The target is the ribosome maturation factor RimM from an unclassified Prevotella, possibly just one domain of it.

Target sequence: MITRGMLTPAGEFNKPHGIKGEISASFDPRVDVGALKCVVAEVNGLFVPFFIDAIRSRGADAVLLTIDGITDENEAKLLSRKPLYLLNGDAALAADDEDDGFYAEDLVGFSALDEDGAVIGKIAGVDSTTANVLFVIDRPDGSEALVPVADEFIDGIDPESATITLRLPDGLL

Starting minibinder: MYSLRRYRVLDMLFYVITFKGKPSEEELVEAIREAVEEARRRGPGEVEVVRLPSDNRIIVVYRPLPQ

Predicted structure:
Amino acid sequence: MITRGMLTPAGEFNKPHGIKGEISASFDPRVDVGALKCVVAEVNGLFVPFFIDAIRSRGADAVLLTIDGITDENEAKLLSRKPLYLLNGDAALAADDEDDGFYAEDLVGFSALDEDGAVIGKIAGVDSTTANVLFVIDRPDGSEALVPVADEFIDGIDPESATITLRLPDGLL
Amino acid sequence: MYSLRRYRVLDMLFYVITFKGKPSEEELVEAIREAVEEARRRGPGEVEVVRLPSDNRIIVVYRPLPQ
């Protein structure tokens, strides 16, 4: 059984298109639409997989989906205006394919150390309101530091001690 | 009459049964039996039958046991 914990919100189903069961859908920018094979929607309290037979582009914002077993407008209406999910780890999810297996938000509460082992502070949160995702670090002096979530700044992560070691150029703090 | 398609997503196999109209009870049992037998030929694992609210689709999910 597919549970909500197995799913990442990835867009929404819009309206049926035509009479042959196509449905318009919009996807979050991170989604590689060309890699879509399976989308998930909640139907009558169950998360149900729907398998993609064909995809047609409608500009940059939306696509037309042909779904296995949905062949008329009435069947396509089942999905209208529902949130669209992908299974976690789906190849169509573009973010973090090369990462170390940690999401930035999983590191909230970790101690941040410099390369010499000195305490920079504690990760209080992740700021994703801009194009760059940032660790929000509470420093011992009460100030905040913003450090980009990028491999070039991360020297290592130790989950056992709940620490992250950061490789920071002078002046970044 | 029904079609049976198999999809692999992550570590799971999905056998999607689609009927042309409202299936009889006998058609349902036969289609589910075929899909479950195909799933069980893959080896030890969990098999689950998911019925959709529409009358025309059933999904059989196979998840292999971890090694």

Every structure and binding outcome here is a computed prediction, and nothing has been measured.

## Mutant 1: R5W/T18L/E48R

What does R5W/T18L/E48R do to the starting binder? R5 forms salt bridges with the target's D53 and D68, T18 grazes its G69, and E48 hydrogen-bonds to the backbone of its M1.

Result: The combination is predicted to be deleterious, and the binder cannot be placed reliably. Tryptophan cannot form salt bridges, a plausible cost, though any of the mutations could be responsible.

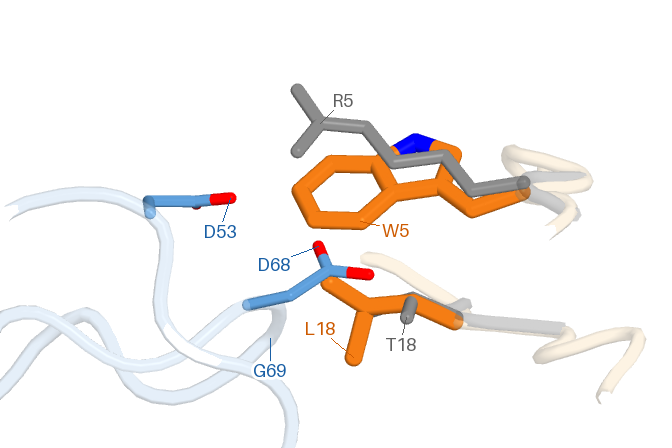
R5W and T18L, laid onto the earlier pose near D53, D68 and G69, with old side chains gray, new ones orange and target residues blue. Dashes in these pictures mark polar contacts in a single prediction; the description keeps to bonds found in a majority of the models.

## Mutant 2: E48V/R57E

How does the binder fare with E48V/R57E? E48 contacts the target's M1, while R57 rests on the target's F50 and hydrogen-bonds to its D68 backbone.

Result: Computed binding goes down, leaving the pose uncertain. Glutamate may be repelled by the target's D68, and valine has no hydrogen-bonding side chain.

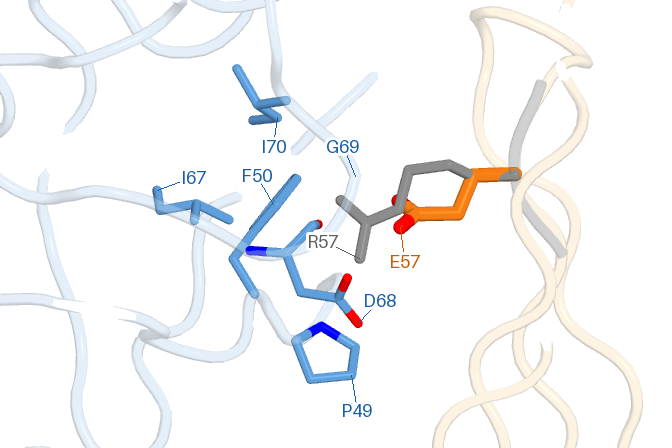
R57E, laid onto the earlier pose near target F50, D68 and G69.

## Mutant 3: M12V

What happens with M12V, where the binder's methionine lies against the target's M6 and L87?

Result: This mutant is predicted to bind worse, with no dependable placement. Short, branched valine probably cannot reach across the hydrophobic patch as methionine does.

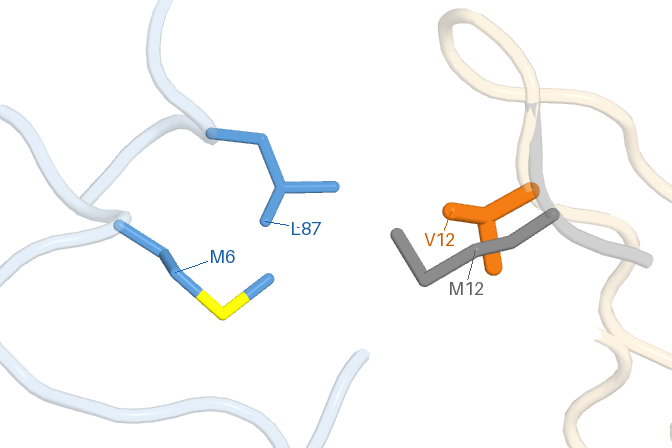
M12V beside target M6 and L87.

## Mutant 4: F14W/E25S

What is the effect of F14W/E25S? The binder's F14 sits against the target's I2, P49 and F51, whereas E25, in a helix, has no lasting target contact.

Result: The pair is predicted to be damaging, and no convincing complex emerges. The larger ring may crowd the site, although an effect of serine on the helix cannot be excluded.

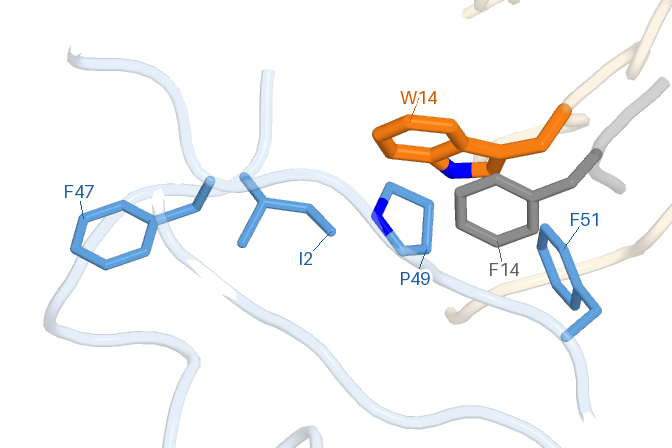
F14W among target I2, F47, P49 and F51.

## Mutant 5: D55L

Does D55L matter, given that this binder loop aspartate makes no steady contact with the target?

Result: It is predicted to be beneficial, and the mutant becomes the incumbent, the best design so far. L55 nestles against the target's F50 and L78, while the binder's R57 leaves F50. Leucine likely covers hydrophobic surface that suited a charged residue poorly.

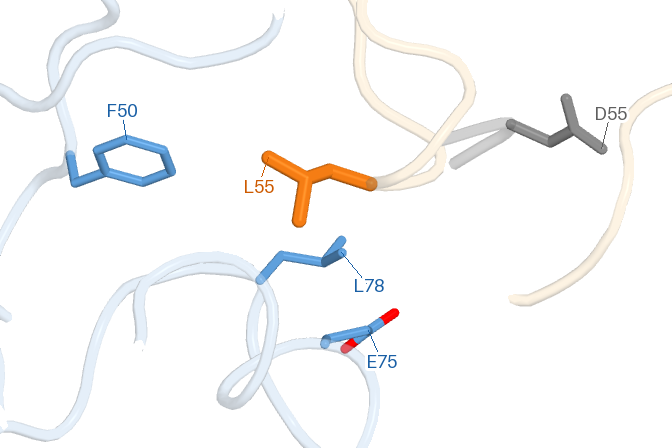
D55L near target F50, E75 and L78, with the old binder laid onto the new pose.

## Mutant 6: R5Y/V9I/L52Y

How does R5Y/V9I/L52Y compare with the incumbent? R5 pairs with the target's D53 and D68, V9 touches its C38, F51 and L87, and L52 touches its V48.

Result: The mutant is inferior by the score and lacks a trustworthy pose. Lost charge pairing or extra bulk at the hydrophobic contacts could explain this.

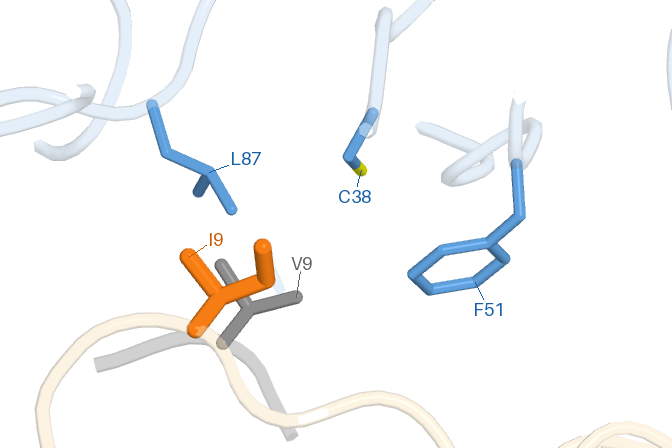
V9I near target C38, F51 and L87.

## Mutant 7: R5Y/I59S

What about R5Y/I59S, which replaces the partner of the target's D53 and D68 and an isoleucine resting on its P49?

Result: Computed binding falls, and the binder's position is unresolved. Tyrosine removes a charge and serine removes hydrophobic surface, so either could be the cause.

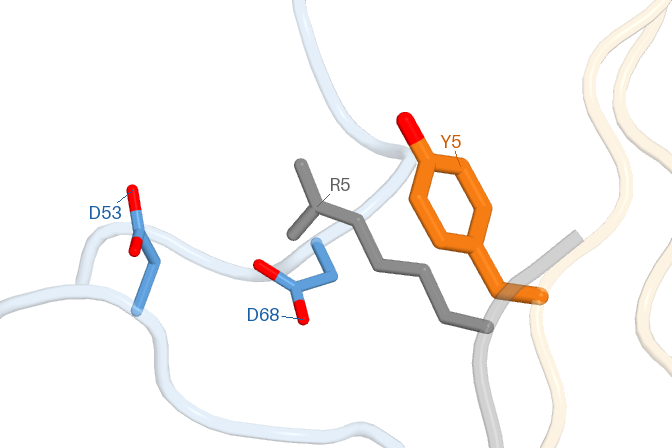
R5Y beside target D53 and D68.

## Mutant 8: R63Y

What does R63Y change, where the binder's arginine hydrogen-bonds to the backbone of the target's M1?

Result: The mutation is predicted to be neutral, so the incumbent stays. Tyrosine also bonds to that backbone, suggesting that the charge is dispensable. The binder's V50 and L55 pick up contacts with the target's M1 and V43, respectively, without a net gain.

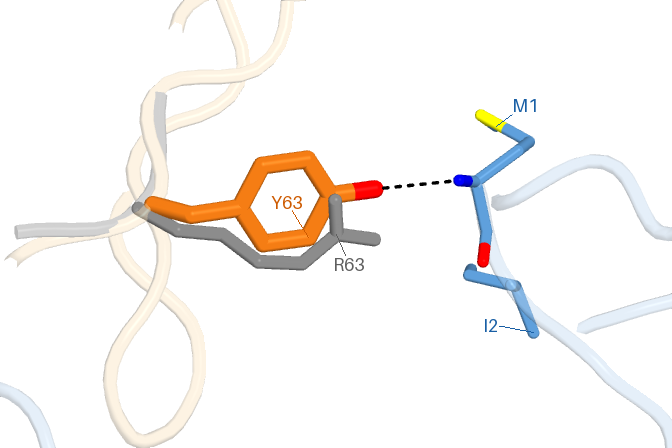
R63Y near target M1 and I2, with the old binder laid onto the new pose.

## Mutant 9: R57F

How does R57F play out? In the incumbent, R57 hydrogen-bonds to the target's D68 backbone.

Result: Phenylalanine is predicted to be tolerated, with too little change to be kept. Its ring lies on the target's F50 and G69, and the binder's L55 reaches the target's E75. This packing may offset the lost hydrogen bond.

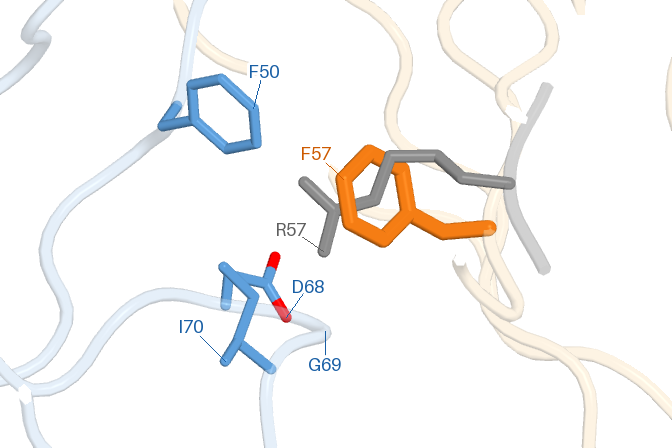
R57F near target F50, D68, G69 and I70.

## Mutant 10: L10I/R57P

What follows from L10I/R57P? The binder's L10 leans on the target's G89, and R57 bonds to its D68 backbone.

Result: The pair is predicted to bind worse. I10 still meets G89 and P57 touches the target's G69. The binder's L52 gains the target's V43, while V9 loses its F51. Proline lacks a backbone NH and may disturb the binder's strand, but it is not tested alone.

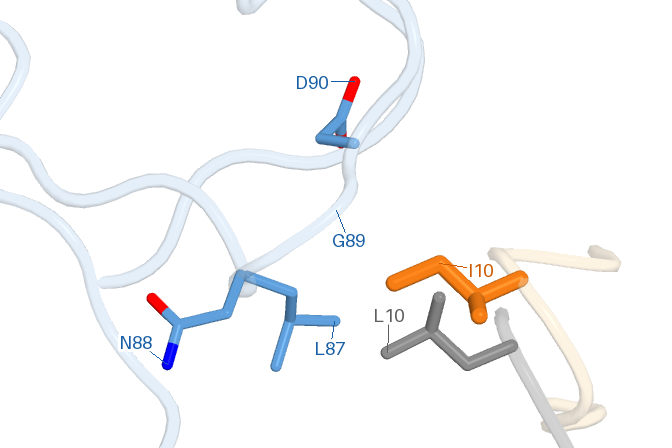
L10I beside target L87, N88, G89 and D90.

## Mutant 11: R5E/Y7E

Where does R5E/Y7E leave the binder? R5 pairs with the target's D53 and D68, while Y7 lies on its F51 and hydrogen-bonds to D68.

Result: These mutations are predicted to be deleterious, with no credible binding pose. Glutamates facing aspartates probably turn attraction into repulsion, and the aromatic ring against F51 is gone too.

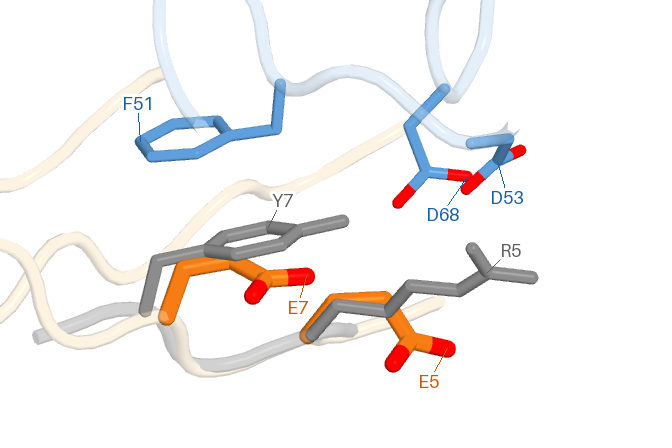
R5E and Y7E near target F51, D53 and D68.

## Mutant 12: V50I/R57M

What does V50I/R57M bring? The binder's V50 only brushes the target's L46, and R57 bonds to its D68 backbone.

Result: Computed binding goes up sharply, making this the incumbent. M57 settles on the target's G69, and I50 skims its F47, V48 and P49. The binder's L52 gains the target's F50 and L55 its E75, though V9 loses F51. The binder may sit more snugly, but these modest shifts do not fully explain so large a gain, and neither mutation can be credited alone.

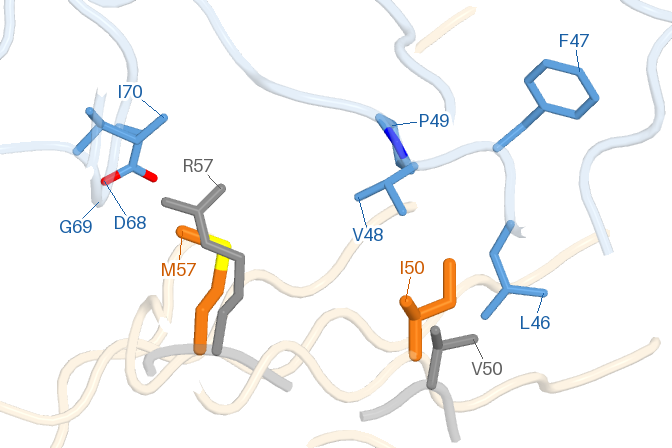
V50I and R57M near target L46 to P49 and D68 to I70.

## Mutant 13: V9H/T18K/E48D

How does V9H/T18K/E48D perform? V9 now rests on the target's L87, T18 lightly touches its D68 and G69, and E48 bonds to its M1 backbone.

Result: The trio is predicted to be advantageous and is carried forward. H9 lies against the target's C38 and F51 and hydrogen-bonds to its D90. K18 bonds to the target's G69 backbone and forms a salt bridge with its E75, while D48 preserves the M1 bond. The binder's L10 gains the target's L87 and L52 its V43, as V16 eases off F51. The new polar contacts with acidic residues are a likely source of the shared gain.

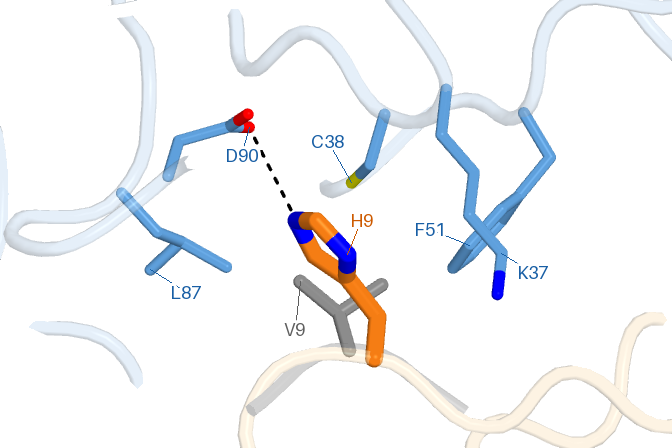
V9H among target K37, C38, F51, L87 and D90.

## Mutant 14: V61I

What comes of V61I, at a binder valine that just grazes the target's P49?

Result: It is predicted to be neutral and is not retained. Isoleucine reaches the target's I2 and P49, but the binder's L52 loses the target's F50, so the changes may cancel.

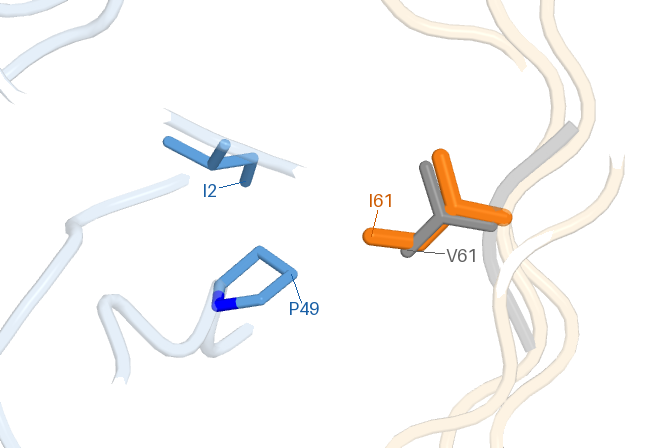
V61I beside target I2 and P49.

## Mutant 15: M1G/S54Q

What happens under M1G/S54Q? The binder's own M1 makes no stable target contact, and S54 sits at the fringe of the target's E75 and L78.

Result: This mutant is superior by the score and takes over as incumbent. Q54 hydrogen-bonds to the target's N44 and lies against its L78, and the binder's L55 adds the target's I70. With G1 still making no steady contact, glutamine's reach is the likelier explanation, though it is not isolated.

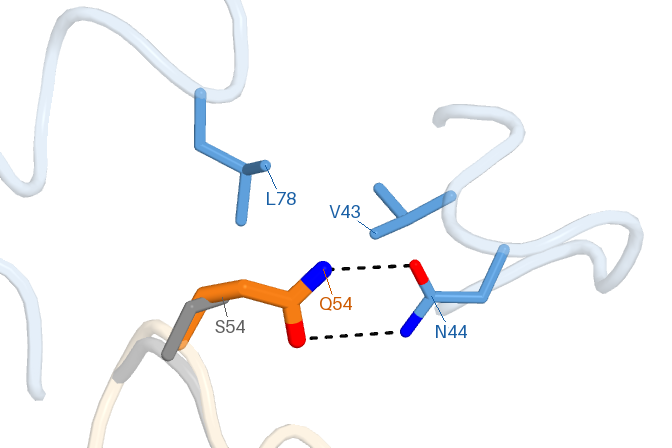
S54Q near target V43, N44 and L78.

## Mutant 16: V16E

How does the binder respond to V16E, where valine is now only in glancing contact with the target's F51 and D68?

Result: The mutation is predicted to be damaging, and the incumbent stands. E16 presses against the target's D68, bringing like charges together. The binder's R5 loses its salt bridge to the target's D53, and L10 loses its G89. Repulsion probably unsettles the surrounding interface.

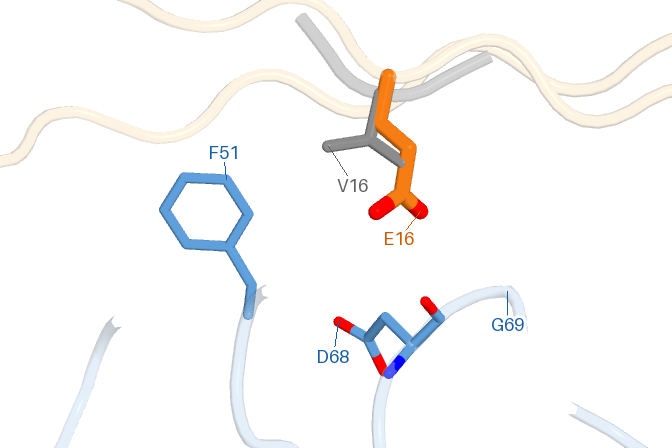
V16E near target F51, D68 and G69.

## What the predictions favor

The best design is mutant 15, which carries M1G/V9H/T18K/E48D/V50I/S54Q/D55L/R57M. It is predicted to bind far better than the start, with a confidently modelled interface.

Final minibinder: GYSLRRYRHLDMLFYVIKFKGKPSEEELVEAIREAVEEARRRGPGEVDVIRLPQLNMIIVVYRPLPQ

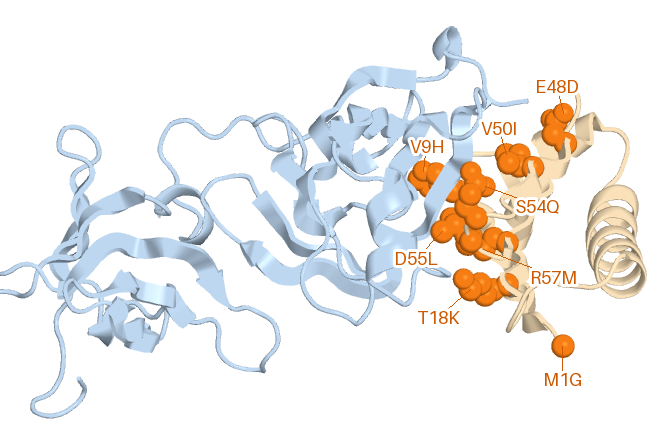
The whole final complex, with the target pale blue, the binder pale orange and side chains that differ from the start as orange spheres.

The predictions favor hydrophobic coverage of the target's V48 to F51 stretch and nearby L78 and L87. The binder supplies it through Y7, F14, L52 and I59, with leucine at 55 and a long side chain such as methionine at 12. The last two have direct support from single mutations. Position 57 accepts nonpolar packing on the target's G69, and methionine there, together with I50, gives the largest computed gain.

Around this surface, the predictions favor positive or hydrogen-bonding partners: binder R5 for the target's D53 and D68, K18 for E75, H9 for D90 and Q54 for N44. Binder D48 and R63 hold the target's M1 backbone, with tyrosine also tolerated at 63.

The clearest things to avoid are negative charge near the target's D68 and a short side chain at binder position 12. Replacing R5, enlarging F14, shrinking I59 and putting proline at 57 also look unfavorable, though each is seen only alongside other mutations.